The target is the MD-2-related lipid-recognition domain-containing protein from Rhipicephalinae.

Target sequence: MFPQFYTGGDFKEVRVNPCTQLPCNFERGKSVGIEVDFTPEANFDRLQATFKGELTPGTWLPLPGFKKNACAKSGLECPLEAGKQYTFSKQISVLPSFPTLEIKAEVRLKAGNGTTIFCFYVPVKIV

Starting nanobody, numbered sequentially along the chain: QVQLVESGGGLVQPGGSLRLSCAASGFTSSSFAMGWFRQDPGKEREFVAALRWSSGSTAYADSVKGRFTISRDNAKNTLYLQMNNPKPEDTAVYYCARSAFNSISSLAEYYQYWGQGTQVTVSS

Computed backbone of the complex, before any changes:
Amino acid sequence: MFPQFYTGGDFKEVRVNPCTQLPCNFERGKSVGIEVDFTPEANFDRLQATFKGELTPGTWLPLPGFKKNACAKSGLECPLEAGKQYTFSKQISVLPSFPTLEIKAEVRLKAGNGTTIFCFYVPVKIV
Amino acid sequence: QVQLVESGGGLVQPGGSLRLSCAASGFTSSSFAMGWFRQDPGKEREFVAALRWSSGSTAYADSVKGRFTISRDNAKNTLYLQMNNPKPEDTAVYYCARSAFNSISSLAEYYQYWGQGTQVTVSS
Repeated sequence: MFPQFYTGGDFKEVRVNPCTQLPCNFERGKSVGIEVDFTPEANFDRLQATFKGELTPGTWLPLPGFKKNACAKSGLECPLEAGKQYTFSKQISVLPSFPTLEIKAEVRLKAGNGTTIFCFYVPVKIV
Repeated sequence: QVQLVESGGGLVQPGGSLRLSCAASGFTSSSFAMGWFRQDPGKEREFVAALRWSSGSTAYADSVKGRFTISRDNAKNTLYLQMNNPKPEDTAVYYCARSAFNSISSLAEYYQYWGQGTQVTVSS
């Protein structure tokens, strides 16, 4: 199922820019912005975000250089308070060396207690 | 709480017209996409049309292009599907859907909120 909620919270909007129609064109040498509005179900701390691409079925590789600590430079202030609305924000650098591919990209936010707060996929075309 | 309620379904003759409505509530922003899907029993939902709420940009399945028109009324928070010149192949349960993404998609998996559906029957 995609996109989906996990037990850690509810997300309301995913904004990918530039992207008006899926799959999103990720242009080599450029950046893409991702914002997620969500409301955590509990208090959470020690947040980690991951960004991975599915290169072949079942084979996921993390984005080189993506910083996992979501308590910094992500628009979030840790700890998160249950019931409060937040906006997660990250810029994704599309390296000039990336191959031309159509892939599924996974965006995940996890708390230190192992709870997934949100997880969703973005269909991507690297151009 | 987001709610989507379809109306306007029913029996229509080929070559006639029918307009479906989807009343939406519980939304607080305009950064989303909405669409219409349709489904026969035992089959997967099929894309019909989608609209990006903020800009009004649209996309249509090839099978309905030129015959169906998706539109919206911001003041009423209502999505429409104008079905002109329907064919027997258009017979289905029609679902209104809303995406969390600000981008339109023909894939049902990108829509998180769904209405209960309204039956459209195109008879000979």

All structures here are predicted, and the binding outcomes are computed from them rather than measured.

## Step 1: Position 103

Per the model, changing the binder's serine 103 to valine probably boosts affinity. In CDR3, Ser103 lies against target Cys19, Thr20, Gln21 and Leu22 and hydrogen-bonds to the Cys19 backbone. Valine gives up that bond and the Gln21 contact, which suggests that nonpolar packing is worth more on this loop. The variant becomes the incumbent, the best design so far.

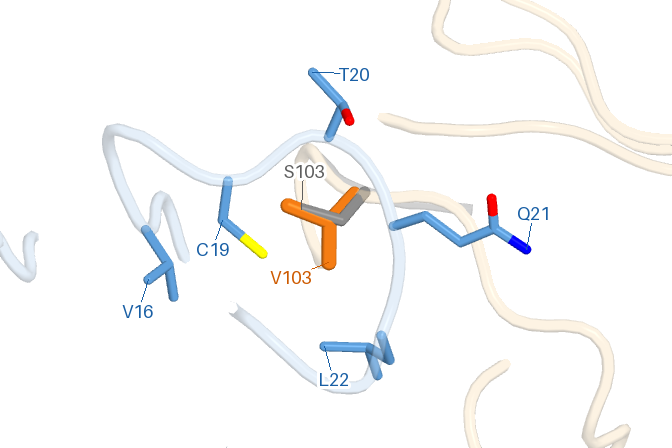
Serine 103 to valine, with the old side chain gray, the new one orange, and target residues including Cys19, Thr20 and Leu22 blue. Dashes in these pictures mark polar contacts in a single prediction; the text goes by what most predictions agree on, which may be fewer bonds.

## Step 2: Position 31

Serine 31 to isoleucine, placed in the incumbent's CDR1, seems very unfavorable to predicted binding. Ser31 rests against target Arg15, whereas the variant cannot be placed reliably on the target. A branched hydrocarbon may suit this charged neighborhood poorly.

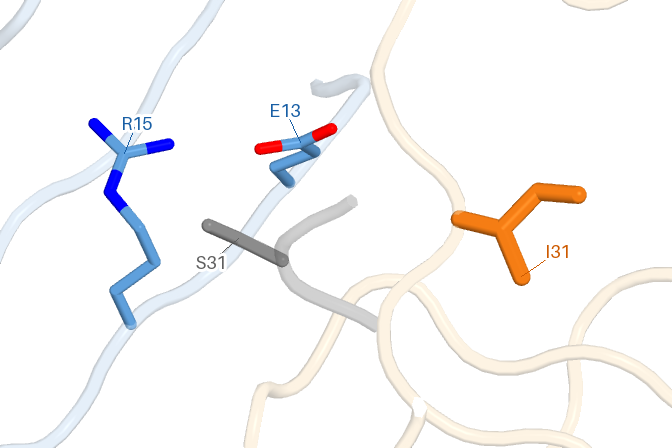
Serine 31 to isoleucine, overlaid on the incumbent's pose beside target Glu13 and Arg15.

## Step 3: Position 102

With asparagine 102 changed to valine in CDR3, the binder is expected to bind much less tightly. Asn102 pairs its backbone with that of target Val14, lies against Arg15, and hydrogen-bonds to Asn17 and the Val16 backbone. The variant yields no dependable complex, plausibly because valine's side chain cannot hydrogen-bond to this target strand.

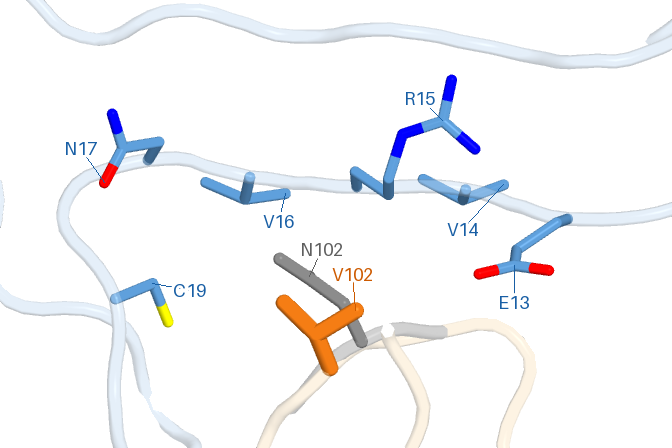
Asparagine 102 to valine, with target Val14, Arg15, Val16 and Asn17.

## Step 4: Position 110

The tyrosine 110 to asparagine variant is predicted to engage the target far less strongly than the incumbent does. This CDR3 ring sits against target Phe2, Leu22 and Pro123. The variant's placement is uncertain, but a small amide is probably a poor cover for such a hydrophobic patch.

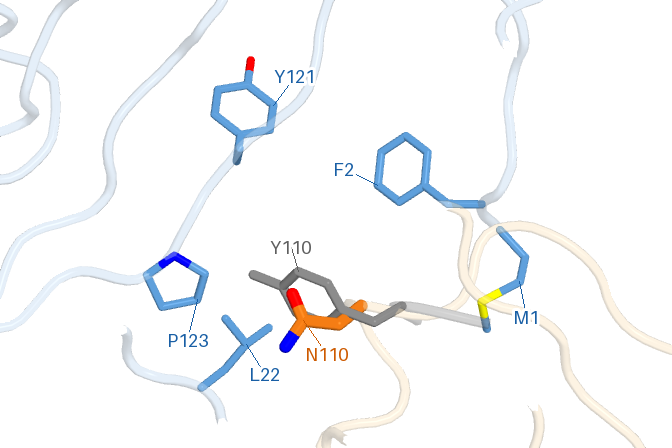
Tyrosine 110 to asparagine, with target Phe2, Leu22 and Pro123.

## Step 5: Position 108

Once alanine 108 is changed to asparagine, the binder is predicted to bind about as before. Neither residue makes a lasting target contact from this CDR3 position, which likely explains the tolerance. The incumbent keeps alanine.

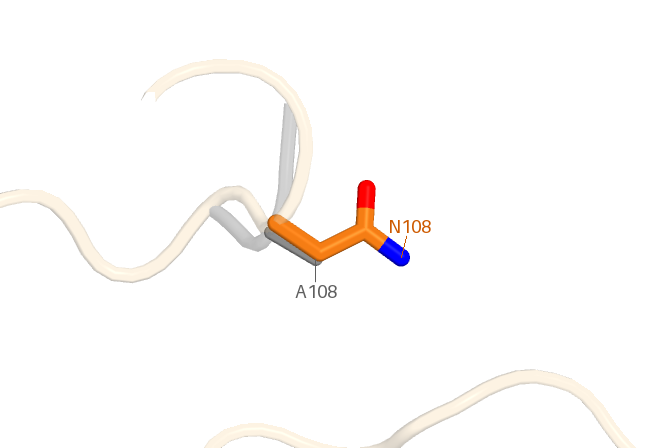
Alanine 108 to asparagine, with no target residue near enough to draw.

## Step 6: Positions 101, 105 and 110

Per the model, combining phenylalanine 101 to glycine, serine 105 to phenylalanine and tyrosine 110 to glycine probably lowers affinity greatly. In the incumbent's CDR3, Phe101 meets target Phe2, Val14 and Phe120, Ser105 touches target Leu22, and Tyr110 covers its hydrophobic patch. No trustworthy arrangement emerges for the variant. Losing the rings at 101 and 110 is a plausible cause, although the three effects cannot be separated.

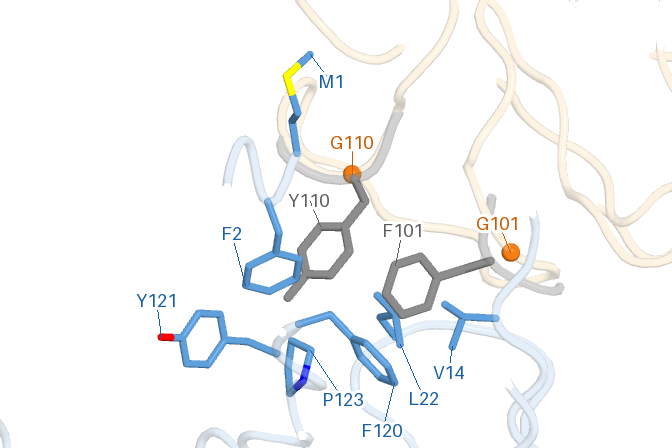
Phenylalanine 101 and tyrosine 110 to glycine, overlaid on the incumbent's pose with target Phe2, Val14, Leu22, Phe120 and Pro123.

## Step 7: Position 100

In the incumbent's CDR3, alanine 100 to glycine seems unfavorable to predicted binding. Both residues form a main-chain hydrogen bond with target Val14, so the contacts do not explain the loss. Glycine's flexibility may make that pairing costlier to hold.

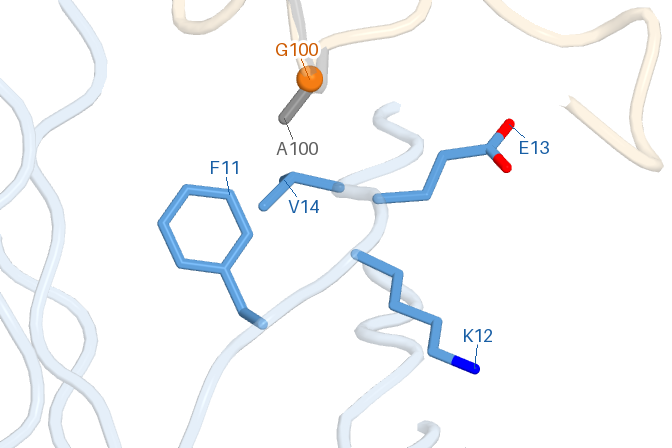
Alanine 100 to glycine, with target Phe11 through Val14.

## Step 8: Positions 31, 102 and 110

With serine 31 to histidine, asparagine 102 to valine and tyrosine 110 to methionine, the binder is expected to bind much less tightly. His31 trades contact with target Arg15 for packing and a hydrogen bond at Glu13. Val102 touches target Glu13 and Arg15 and stays paired with Val14, but loses the bonds to Val16 and Asn17. Met110 meets target Leu22, Tyr121 and Pro123, leaving Phe2.

The binder also shifts. Its Phe101 gains target Leu22 and its Val103 gains Gln21, while its Arg52 leaves Thr20 and its Ile104 loses Thr20 and Gln21. Val102 is already damaging alone in step 3, but the shares of the other substitutions are unknown.

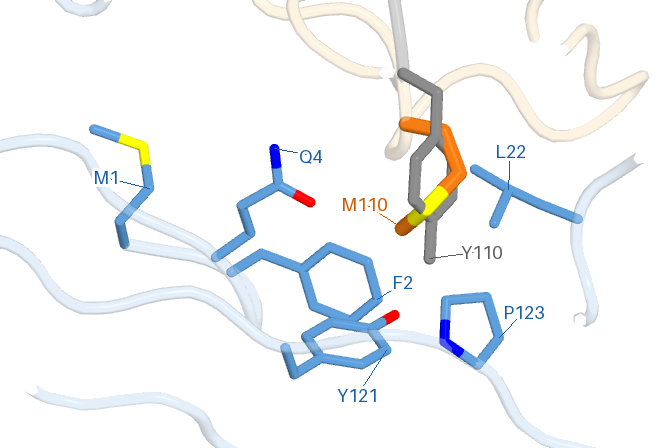
Tyrosine 110 to methionine, with target Phe2, Leu22, Tyr121 and Pro123.

## Step 9: Position 111

The tyrosine 111 to arginine variant is computed to engage the target far less strongly than the incumbent does. Tyr111, in CDR3, has no persistent target contact, and the variant has no well-defined binding mode, so contacts offer no explanation. The ring may help support the loop's shape.

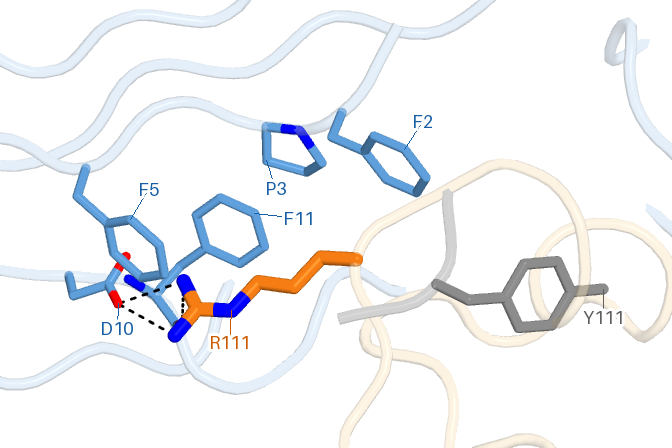
Tyrosine 111 to arginine, with target Phe2, Pro3, Phe5, Asp10 and Phe11.

## Step 10: Position 31

Once serine 31 is changed to asparagine, the binder is predicted to hold the target more tightly. Both residues lie against target Arg15, leaving the gain without an obvious cause. An amide may fit this polar surface better than serine while offering the polarity that isoleucine lacks. Asn31 joins Val103 in the incumbent.

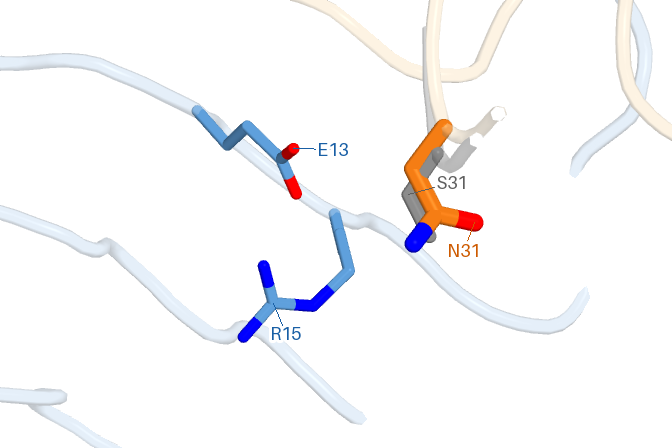
Serine 31 to asparagine, with target Glu13 and Arg15.

## Step 11: Position 100

Per the model, alanine 100 to isoleucine probably lowers affinity sharply. Ala100 pairs with the backbone of target Val14, while the variant finds no convincing fit. With its present neighbors, the position may lack room for a bulky side chain.

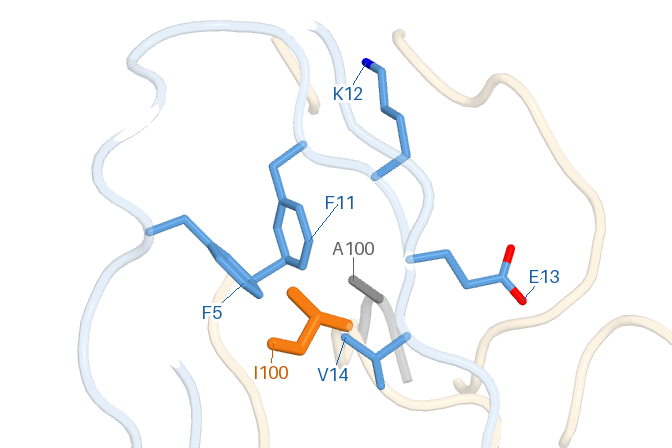
Alanine 100 to isoleucine, with target Phe5, Phe11, Lys12 and Val14.

## Step 12: Position 104

Isoleucine 104 to leucine, made in the incumbent's CDR3, appears unfavorable to modelled binding. Either isomer touches target Gln21 and makes main-chain hydrogen bonds with Thr20 and Leu22. With the contacts unchanged, one possible reason is that isoleucine's branching near the backbone favors the extended shape used in pairing.

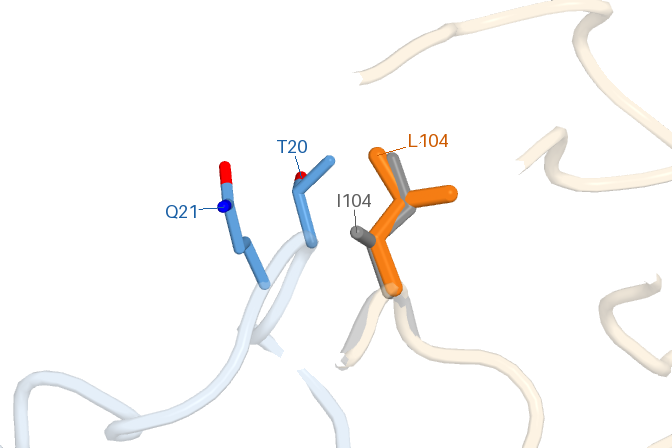
Isoleucine 104 to leucine, with target Thr20 and Gln21.

## Step 13: Positions 52, 105 and 110

With arginine 52 to serine, serine 105 to arginine and tyrosine 110 to histidine, much weaker binding is expected. In the incumbent, Arg52 of CDR2 touches target Thr20, Ser105 meets target Leu22, and Tyr110 now lies against target Phe5, Leu22 and Pro123 while hydrogen-bonding to the Tyr121 backbone. The variant cannot be positioned with confidence, and disruption at any of these sites could be responsible.

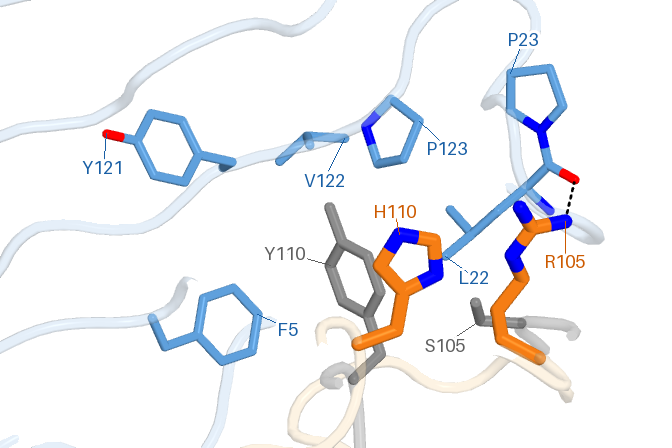
Tyrosine 110 to histidine and serine 105 to arginine, with target Phe5, Leu22, Tyr121 and Pro123.

## Step 14: Position 29

The serine 29 to asparagine variant is predicted to engage the target far more weakly than the incumbent does. This CDR1 position keeps its hydrogen bond to target Glu13, and binder Glu109 even gains contact with target Phe2. The contacts do not account for the drop, a reminder that keeping a bond does not guarantee an equivalent design.

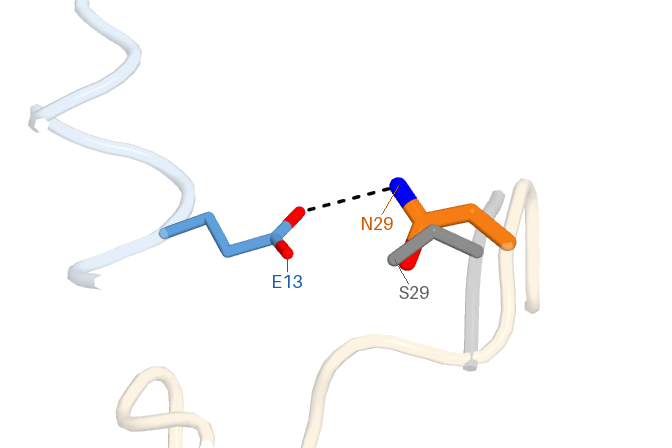
Serine 29 to asparagine, with target Glu13.

## Step 15: Position 102

Once asparagine 102 is changed to aspartate, the binder is predicted to bind far more loosely. The variant gives no reliable structure of the complex. Aspartate has nearly the same shape, but is charged and cannot donate a side-chain hydrogen bond. The bonding to target Val16 and Asn17 may therefore depend on the amide.

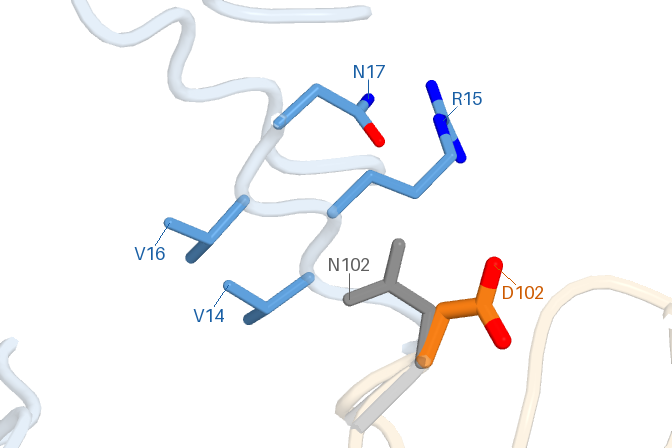
Asparagine 102 to aspartate, with target Val14 through Asn17.

## Step 16: Positions 100, 101 and 106

Per the model, alanine 100 to isoleucine, phenylalanine 101 to leucine and serine 106 to threonine together probably boost affinity. Ile100 keeps the backbone pairing and adds packing against target Phe11, Lys12 and Val14. Phe101 in the incumbent meets target Val14 and Phe120, whereas Leu101 meets Phe2, Val14 and Leu22. Also in CDR3, Thr106 grazes target Gln21, where serine makes no regular contact. Elsewhere, binder Asn31 gains a hydrogen bond to target Glu13, and binder Tyr110 and Gln112 pick up target Phe2.

Recall that Ile100 alone is strongly disfavored in step 11, so its effect depends on its neighbors. The smaller Leu101 may make room for it, although no variant separates that substitution from Thr106. All three enter the incumbent.

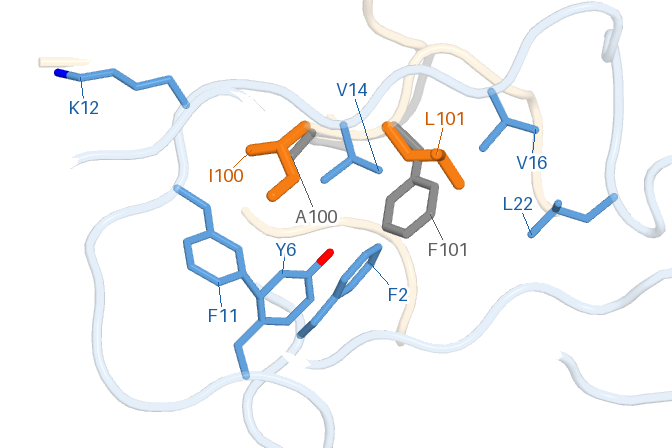
Alanine 100 to isoleucine and phenylalanine 101 to leucine, with target Phe2, Phe11, Lys12, Val14 and Leu22.

## Step 17: Position 103

Valine 103 to glutamine, placed in the incumbent, seems highly unfavorable to predicted binding. Val103 nestles against the target loop from Cys19 to Leu22, while the variant's placement is unresolved. A site that accepts serine and prefers valine may be too tight for a long polar side chain.

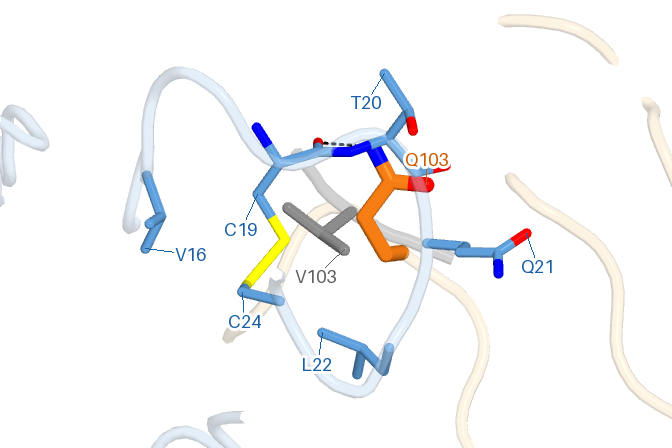
Valine 103 to glutamine, with target Val16, Cys19 through Leu22, and Cys24.

## What the predictions favor

The best design is the incumbent from step 16, predicted to bind far better than the starting nanobody. It carries serine 31 to asparagine, alanine 100 to isoleucine, phenylalanine 101 to leucine, serine 103 to valine and serine 106 to threonine.

Final sequence: QVQLVESGGGLVQPGGSLRLSCAASGFTSSNFAMGWFRQDPGKEREFVAALRWSSGSTAYADSVKGRFTISRDNAKNTLYLQMNNPKPEDTAVYYCARSILNVISTLAEYYQYWGQGTQVTVSS

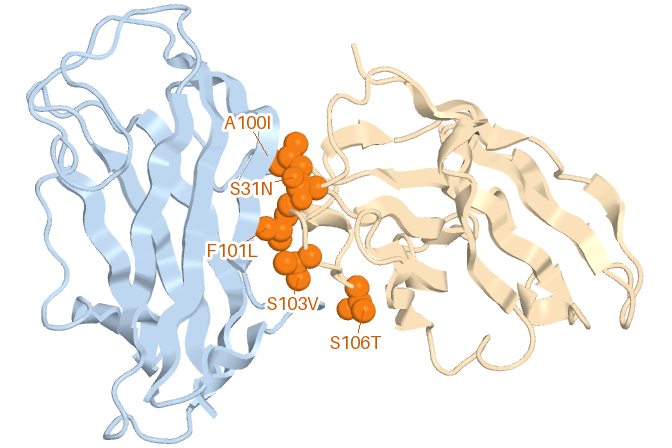
The final complex, with the target pale blue, the binder pale orange and the substituted side chains as orange spheres.

CDR3 carries most of this confidently modelled interface. Binder positions 100 and 102 pair with the backbone of target Val14, and position 104 pairs with target Thr20 and Leu22. Along this stretch, the predictions favor an amide at 102, a compact nonpolar residue at 103, and isoleucine over leucine at 104. They favor hydrophobic Ile100 in the company of Leu101 and Thr106, but not alone.

Around that core, they favor the binder's aromatic Tyr110 over target Phe2, Leu22 and Pro123, and keeping Tyr111, whose backbone bonds to target Met1 in the final complex. Facing target Glu13 and Arg15, the preferred CDR1 residues are small and polar: serine at 29 and asparagine at 31.

On the binder, the predictions argue against asparagine at 29, isoleucine at 31, glycine at 100, valine or aspartate at 102, glutamine at 103, asparagine at 110 and arginine at 111.